User: The target is a DDE-type integrase/transposase/recombinase from Bacillota.

Target sequence: MNEKWVTDVTEFKYNTTVNNIKKLYLSAILDLCDRRSVAYIISDHNNNQLVFDTFDAALKSNPDAHPIFHSDLGFQYTSALFHQKLVDAGMTQSMSRVPHCVDNRPME

Starting minibinder: SVEEEFRRLLRFLNRDGRADLRTLEELLRIGIPLVEGEYSERLARRGRRLLRRAGSSPEVFRAYERFLREARAQ

Modelled complex:
Amino acid sequence: MNEKWVTDVTEFKYNTTVNNIKKLYLSAILDLCDRRSVAYIISDHNNNQLVFDTFDAALKSNPDAHPIFHSDLGFQYTSALFHQKLVDAGMTQSMSRVPHCVDNRPME
Amino acid sequence: SVEEEFRRLLRFLNRDGRADLRTLEELLRIGIPLVEGEYSERLARRGRRLLRRAGSSPEVFRAYERFLREARAQ
């Protein structure tokens, strides 16, 4: 519990009546040990603030957690500001090219 | 509009924070066909069950029912 967290942003697309594709983004943090949803935020903007807000929510509900924090190489996770947020929280940043979607779980 | 009510519902879900990730993903997959004009009572009932199982607040339930009314009238 709180040993390794995984994060990702999932994109959802929908079409409005005016043939205009809209997008929604689900940013989520999952604890790999117990598969607990640590935090999530839904937004129509896929930006740094989405990931920062999701991380801040995870800290608020888990103030003593110092996990290894794993993500892909998305631009939000490679930013210097996000790295500093992890360091300030006493966490270790881990990144890989191989995607690990937090919502890509086998059937229960 | 149906899209405005959908986004309002999502704001309440962000604030409520009680659904786990799987439930939230499934609710998004239910809501998208409804926004796109593919209303069905089966999808609507499935969404109610998800919110009930998640223990969602009365505000979330009210936002969901408003969204369903717009989707049905669409």

Reply: All structures and binding effects here come from computed predictions, not laboratory measurements.

User: The binder's Glu36, in helix 2, lies against target Tyr14 and Asn15 and hydrogen-bonds to the Asn15 backbone. Does Glu36Lys strengthen or weaken the complex?

Reply: It is predicted to weaken it greatly, and no reliable bound arrangement emerges. Lysine reverses the charge and probably cannot replace that hydrogen bond. The starting design remains the parent.

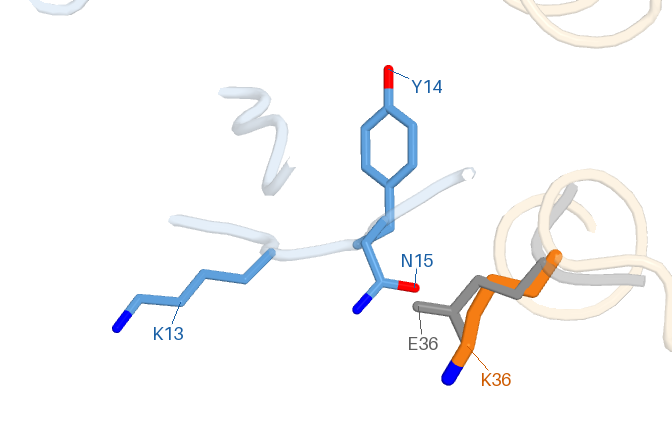
Glu36Lys near target Lys13, Tyr14 and Asn15, with the old side chain gray, the new one orange and target residues blue. Dashes in these pictures mark polar contacts in a single prediction; a bond that most other predictions lack is treated as absent in the text.

User: My colleague thinks Glu36Phe, at the same site, binds more poorly than the parent. Is that true?

Reply: Yes, far more poorly in the prediction, again without a dependable placement. A phenyl ring cannot make glutamate's hydrogen bond, which may be the problem both replacements share.

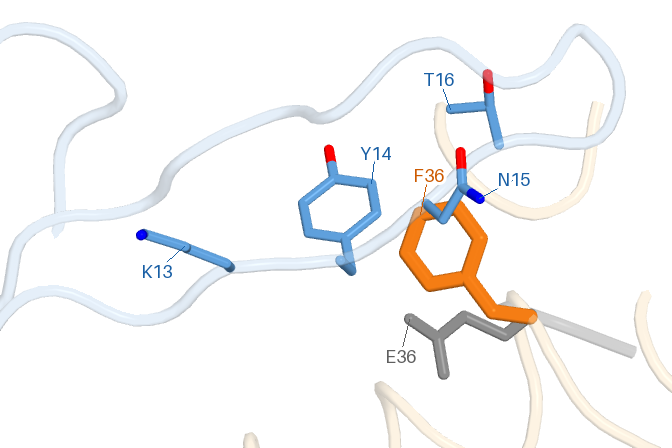
Glu36Phe laid onto the parent's pose, beside target Tyr14, Asn15 and Thr16.

User: In helix 2, binder Glu25 touches target Phe12, Leu26 and the like-charged Asp103, while binder Leu28 rests on Phe12. With Glu25Lys and Leu28Lys, would the binder hold more firmly?

Reply: No, the predicted hold is much weaker. Lys25 hydrogen-bonds to target Thr10 and touches Asp103, and Lys28 still meets Phe12, but binder Leu21 loses a hydrogen bond and Arg29 leaves Phe12. A charge on this hydrophobic patch may be costly, though neither edit is isolated.

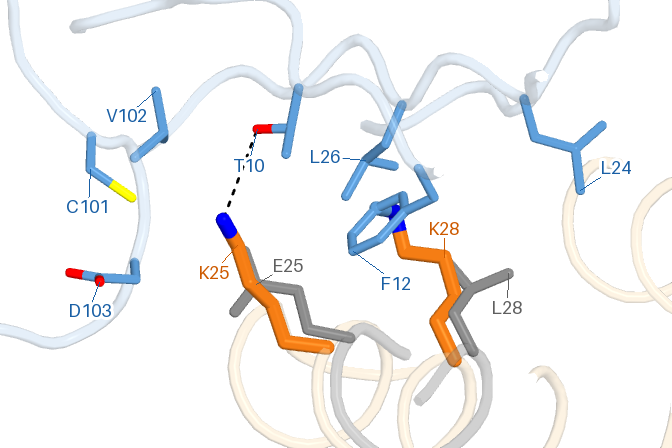
Glu25Lys and Leu28Lys with target Thr10, Phe12, Leu26 and Asp103.

User: The backbone of Ala19, in the binder's loop, hydrogen-bonds to target Tyr40. Would Ala19Gly tighten or loosen the grip?

Reply: Neither, by the prediction, so the parent stays. Gly19 loses the bond and only grazes target Ser37, suggesting that this bond contributes little.

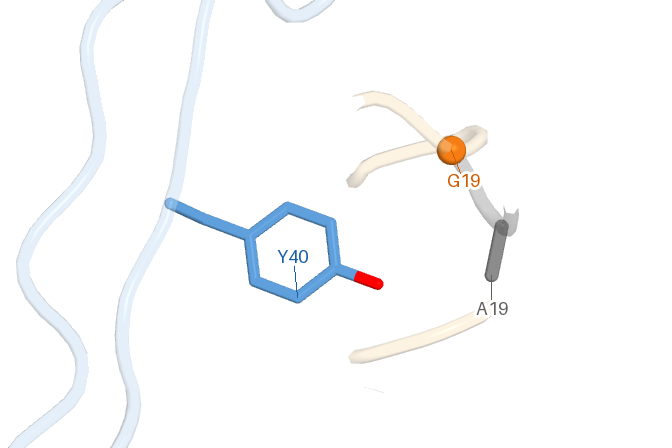
Ala19Gly beside target Tyr40.

User: Binder Leu21, in helix 2, contacts target Leu26, Ala28 and Val102, and its backbone hydrogen-bonds to Ser37. Does Leu21Val favor or disfavor binding?

Reply: It favors predicted binding, and this variant becomes the parent. Val21 keeps the Ser37 bond and the Ala28 contact, trading Leu26 and Val102 for Leu30 and Tyr40, while binder Asn14 slips off target Ile41. The shorter, branched side chain probably sits better against these strands.

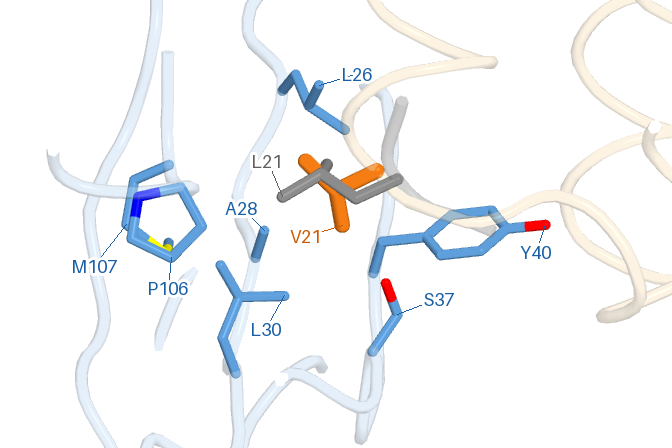
Leu21Val among target Leu26, Ala28, Leu30, Ser37 and Tyr40.

User: The backbone of binder Leu13, in helix 1, now hydrogen-bonds to target Tyr40, and binder Leu28 lies on Phe12. Will the target be bound less tightly after Leu13Ile and Leu28Lys?

Reply: Yes, far less tightly in the model, which finds no convincing complex. Lys28 has now appeared in two damaging pairs, making it the likelier cause, but Ile13 may contribute.

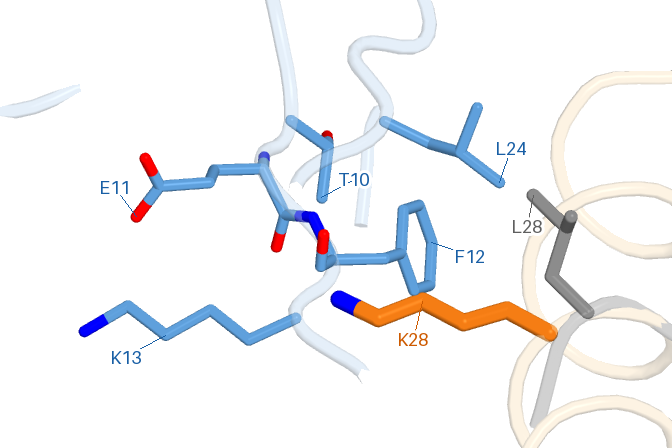
Leu28Lys laid onto the parent's pose, near target Phe12 and Leu24.

User: Binder Asn14, in helix 1, only skims target Tyr40, Ile41 and Ile42, and Asp20 in the loop skims Ser37. Do Asn14Glu and Asp20Ser strengthen or weaken the complex?

Reply: They strengthen the predicted complex, and both enter the parent. Glu14 settles against Tyr40 and Ile42 and hydrogen-bonds to the Ile42 backbone, while Ser20 stays marginal. The binder's backbone bond to Tyr40 shifts from Leu13 to Ala19. Glutamate's longer reach may help, but the credit belongs to the pair.

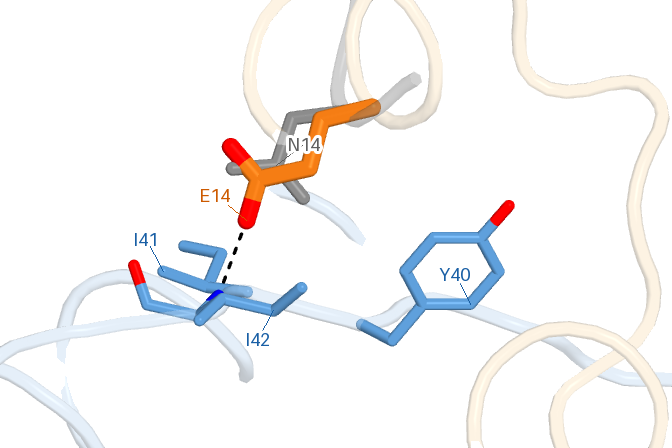
Asn14Glu against target Tyr40, Ile41 and Ile42.

User: In helix 1, binder Leu10 touches target Ile42, and Leu13 hardly reaches Tyr40. Is my colleague right that Leu10Trp with Leu13Glu binds more poorly?

Reply: Yes, predicted binding drops sharply. The new residues make much the same contacts as the old, so these do not explain the drop. Tryptophan's bulk or the added charge could be responsible.

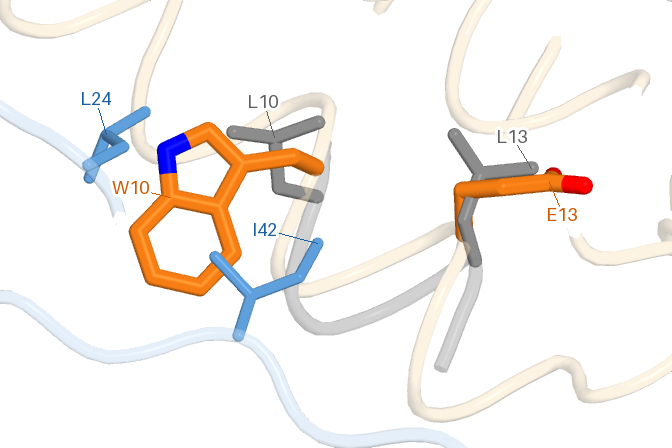
Leu10Trp and Leu13Glu, with target Leu24 and Ile42.

User: The binder's Leu24, in helix 2, rests on target Leu26, Tyr40 and Ile42. With Leu24Ala, would the binder hold more firmly?

Reply: Yes, more firmly in the prediction, making this the new parent. Ala24 touches only Tyr40, and binder Ala19 loses its hydrogen bond. However, binder Leu28 now reaches target Leu26 and Ile42, and binder Glu3 presses against Lys22. Removing bulk probably lets neighboring residues settle onto the target.

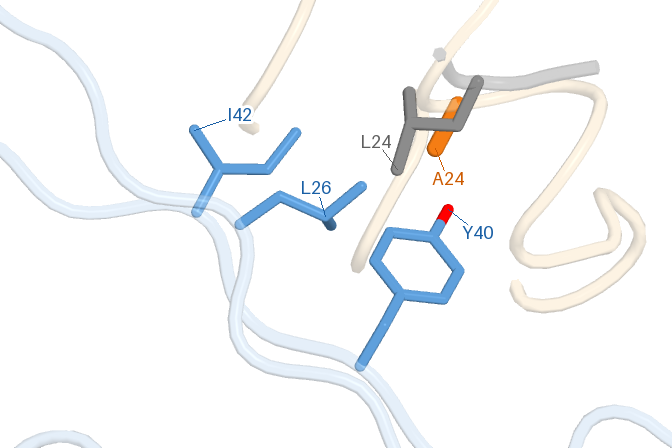
Leu24Ala facing target Leu26, Tyr40 and Ile42.

User: Binder Val21 now touches target Ala28, Leu30, Ser37 and Tyr40, with its backbone bonded to Ser37. Would going back with Val21Leu tighten or loosen the grip?

Reply: Loosen it, according to the model, so valine stays. Leucine reaches target Leu26 but loses Ser37. Binder Ala19 regains its bond, yet Glu14 leaves target Tyr40 and Glu25 leaves Phe12. The larger side chain seems to displace other parts of the interface.

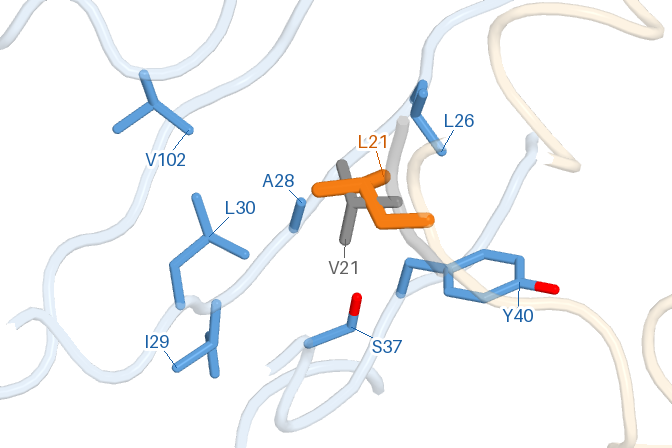
Val21Leu among target Leu26, Ala28, Leu30, Ser37 and Tyr40.

User: Binder Arg7, in helix 1, hydrogen-bonds to target Tyr14 and forms a salt bridge with Asp44. Does Arg7His favor or disfavor binding?

Reply: Neither, as computed, and the parent keeps arginine. His7 retains the Tyr14 bond without the salt bridge, and binder Leu28 gains a contact with target Leu24. The salt bridge appears dispensable.

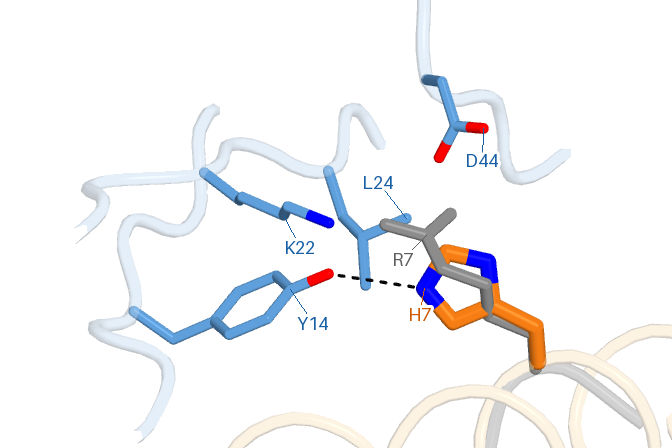
Arg7His near target Tyr14, Lys22, Leu24 and Asp44.

User: Binder Glu36 still touches target Tyr14 and Asn15 and bonds to the Asn15 backbone. Will the target be bound less tightly after Glu36Leu?

Reply: Yes, less tightly in the prediction. Leu36 keeps Tyr14 but loses Asn15 altogether. Lysine, phenylalanine and leucine all lack glutamate's hydrogen-bond acceptors, which suggests that packing alone is insufficient here.

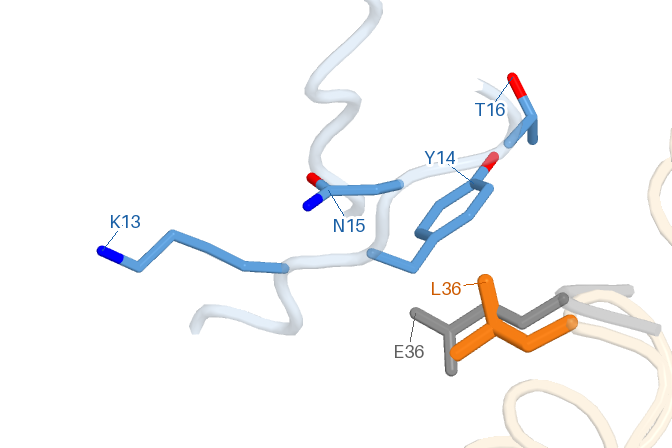
Glu36Leu beside target Tyr14, Asn15 and Thr16.

User: Binder Ala24 touches target Tyr40, and binder Leu28 covers Phe12, Leu26 and Ile42. Do Ala24Ser and Leu28Phe strengthen or weaken the complex?

Reply: They weaken the modelled complex greatly. Ser24 adds a hydrogen bond to Tyr40 and Phe28 adds a contact with target Leu24, but binder Glu3, Glu14 and Arg29 each lose packing. The ring may wedge the surfaces apart, or the hydroxyl may suit its hydrophobic surroundings poorly.

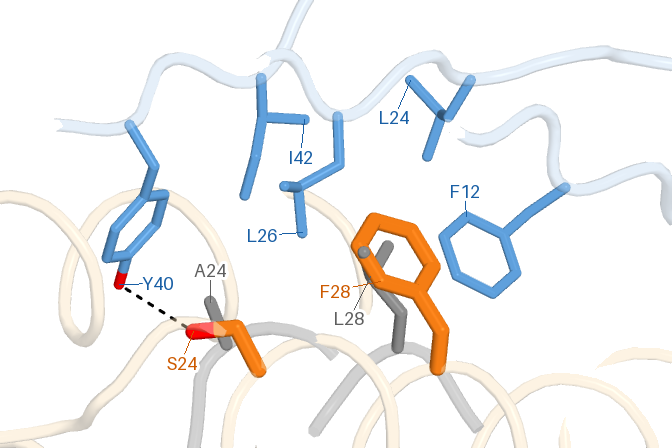
Ala24Ser and Leu28Phe with target Phe12, Leu24, Leu26, Tyr40 and Ile42.

User: Binder Arg7 bonds to target Tyr14 and Asp44, and Val21 sits among Ala28, Leu30, Ser37 and Tyr40. My colleague expects Arg7Gln with Val21Leu to bind more poorly. Does it?

Reply: Yes, predicted binding is poorer. Gln7 makes only glancing contacts, while Leu21 shifts toward target Leu26 and Val102 and loses its Ser37 bond. Binder Glu14 and Glu25 lose the same packing as with Val21Leu alone, so leucine may account for the decline.

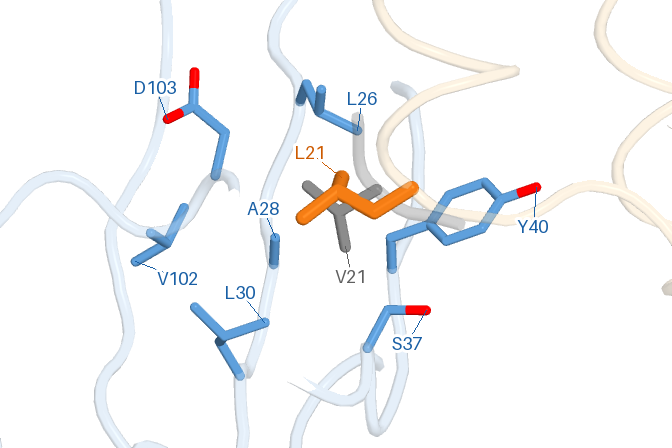
Val21Leu among target Leu26, Ala28, Ser37, Tyr40 and Val102.

User: Ser20, in the binder's loop, just brushes target Ser37 and Tyr40. With Ser20Tyr, would the binder hold more firmly?

Reply: No, less firmly in the model. Tyr20 leans on Ser37, while binder Ala19 gains contact with target Tyr40 and Glu3 with Thr16. These additions do not explain the decline, though a bulky ring may suit the loop poorly.

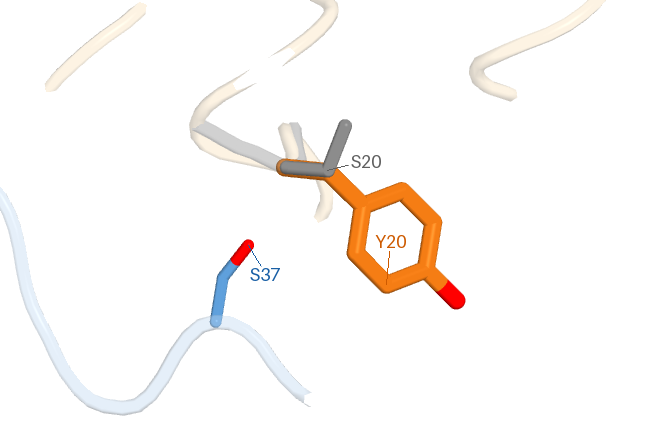
Ser20Tyr beside target Ser37.

User: Binder Glu14 lies along target Tyr40, Ile41 and Ile42 and bonds to the Ile42 backbone, while Glu25 touches Phe12 and Leu26. Would Glu14Met and Glu25Tyr tighten or loosen the grip?

Reply: Likely neither, as predicted, so the parent is unchanged. Both keep their packing partners, but Met14 lacks the hydrogen bond. Binder Leu13 regains its bond to Tyr40, and Leu28 reaches target Leu24. Packing may matter more than charge at these sites, unless the edits offset each other.

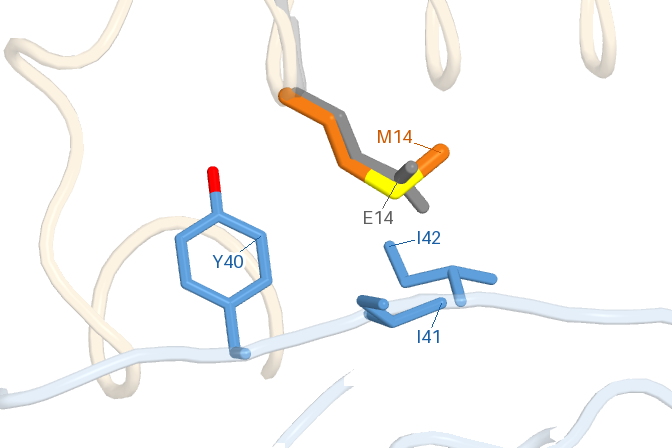
Glu14Met along target Tyr40, Ile41 and Ile42.

User: Binder Phe6, in helix 1, grazes target Leu24, and binder Leu28 covers Phe12, Leu26 and Ile42. Do Phe6Tyr and Leu28Met favor or disfavor binding?

Reply: Predicted binding is about the same, and neither is kept. Tyr6 contacts target Tyr14 and Leu24, and Met28 trades Leu26 for Leu24, while binder Glu3 and Glu14 lose some packing. Flexible, nonpolar methionine seems a workable substitute for leucine, at least in this pair.

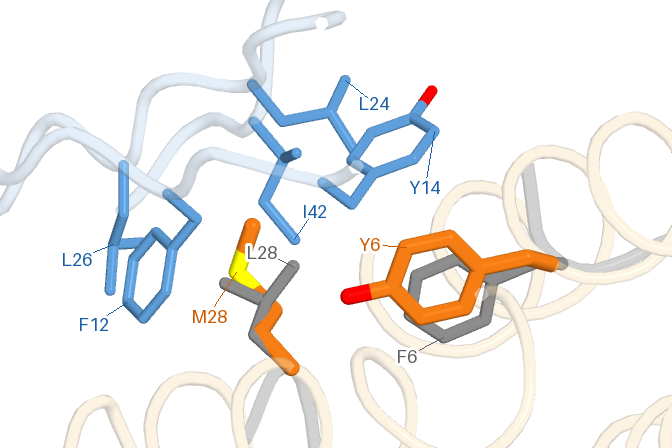
Phe6Tyr and Leu28Met with target Phe12, Tyr14, Leu24, Leu26 and Ile42.

User: Binder Leu10 rests on target Ile42. Will the target be bound less tightly after Leu10Ile?

Reply: No, about equally tightly in the prediction, so leucine stays. Ile10 keeps the Ile42 contact, although binder Glu14 loses packing on target Ile41 and Ile42, and Leu28 on Leu26. A hydrophobic residue of similar size apparently serves as well.

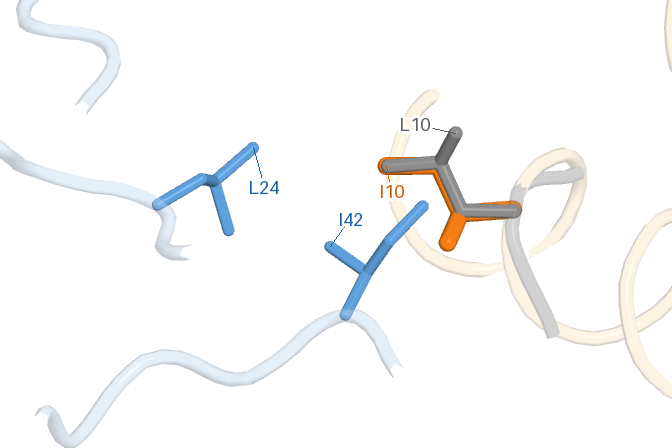
Leu10Ile near target Leu24 and Ile42.

User: Which design is best overall?

Reply: The one carrying Asn14Glu, Asp20Ser, Leu21Val and Leu24Ala. It is predicted to bind far better than the starting design, with a confidently modelled interface.

Final sequence: SVEEEFRRLLRFLERDGRASVRTAEELLRIGIPLVEGEYSERLARRGRRLLRRAGSSPEVFRAYERFLREARAQ

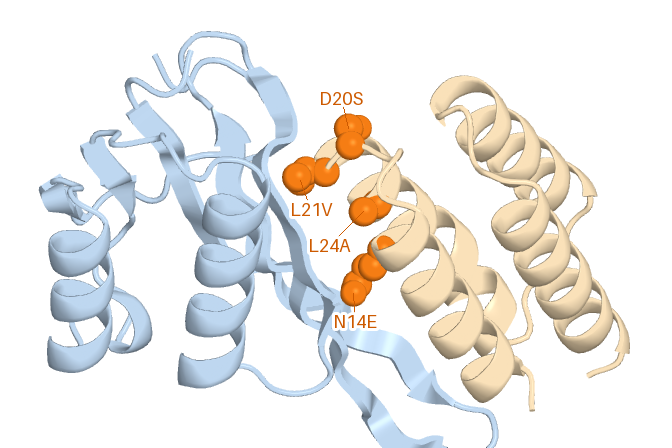
The final complex, with the target pale blue, the binder pale orange and the side chains changed from the start as orange spheres.

User: What does this target want from a binder?

Reply: The predictions favor a close fit against its largely hydrophobic strands, mostly through the binder's helix 2. That means valine rather than leucine at binder position 21, against target Ala28, Leu30, Ser37 and Tyr40, and a small alanine at 24. Position 28 suits leucine, or perhaps methionine, over target Phe12 and Ile42. Binder Glu25, Arg29, Ile32 and Val35 complete the cover of Phe12 and Tyr14, and Glu36, bonded to the Asn15 backbone, outperforms every replacement tried.

Helix 1 appears more tolerant. Leucine or isoleucine at 10 meets target Ile42, and a long side chain at 14 lies along Tyr40 to Ile42. Arginine or histidine at 7 hydrogen-bonds to target Tyr14, as does binder Glu3, which also pairs with Lys22.

The predictions argue against replacing Glu36 and against leucine at 21 or 24 and tyrosine at 20. Lysine or phenylalanine at 28 and tryptophan at 10 are also suspect, though each appears only in paired edits. Extra contacts do not reliably improve predicted binding, and both single edits that do improve it make a side chain smaller.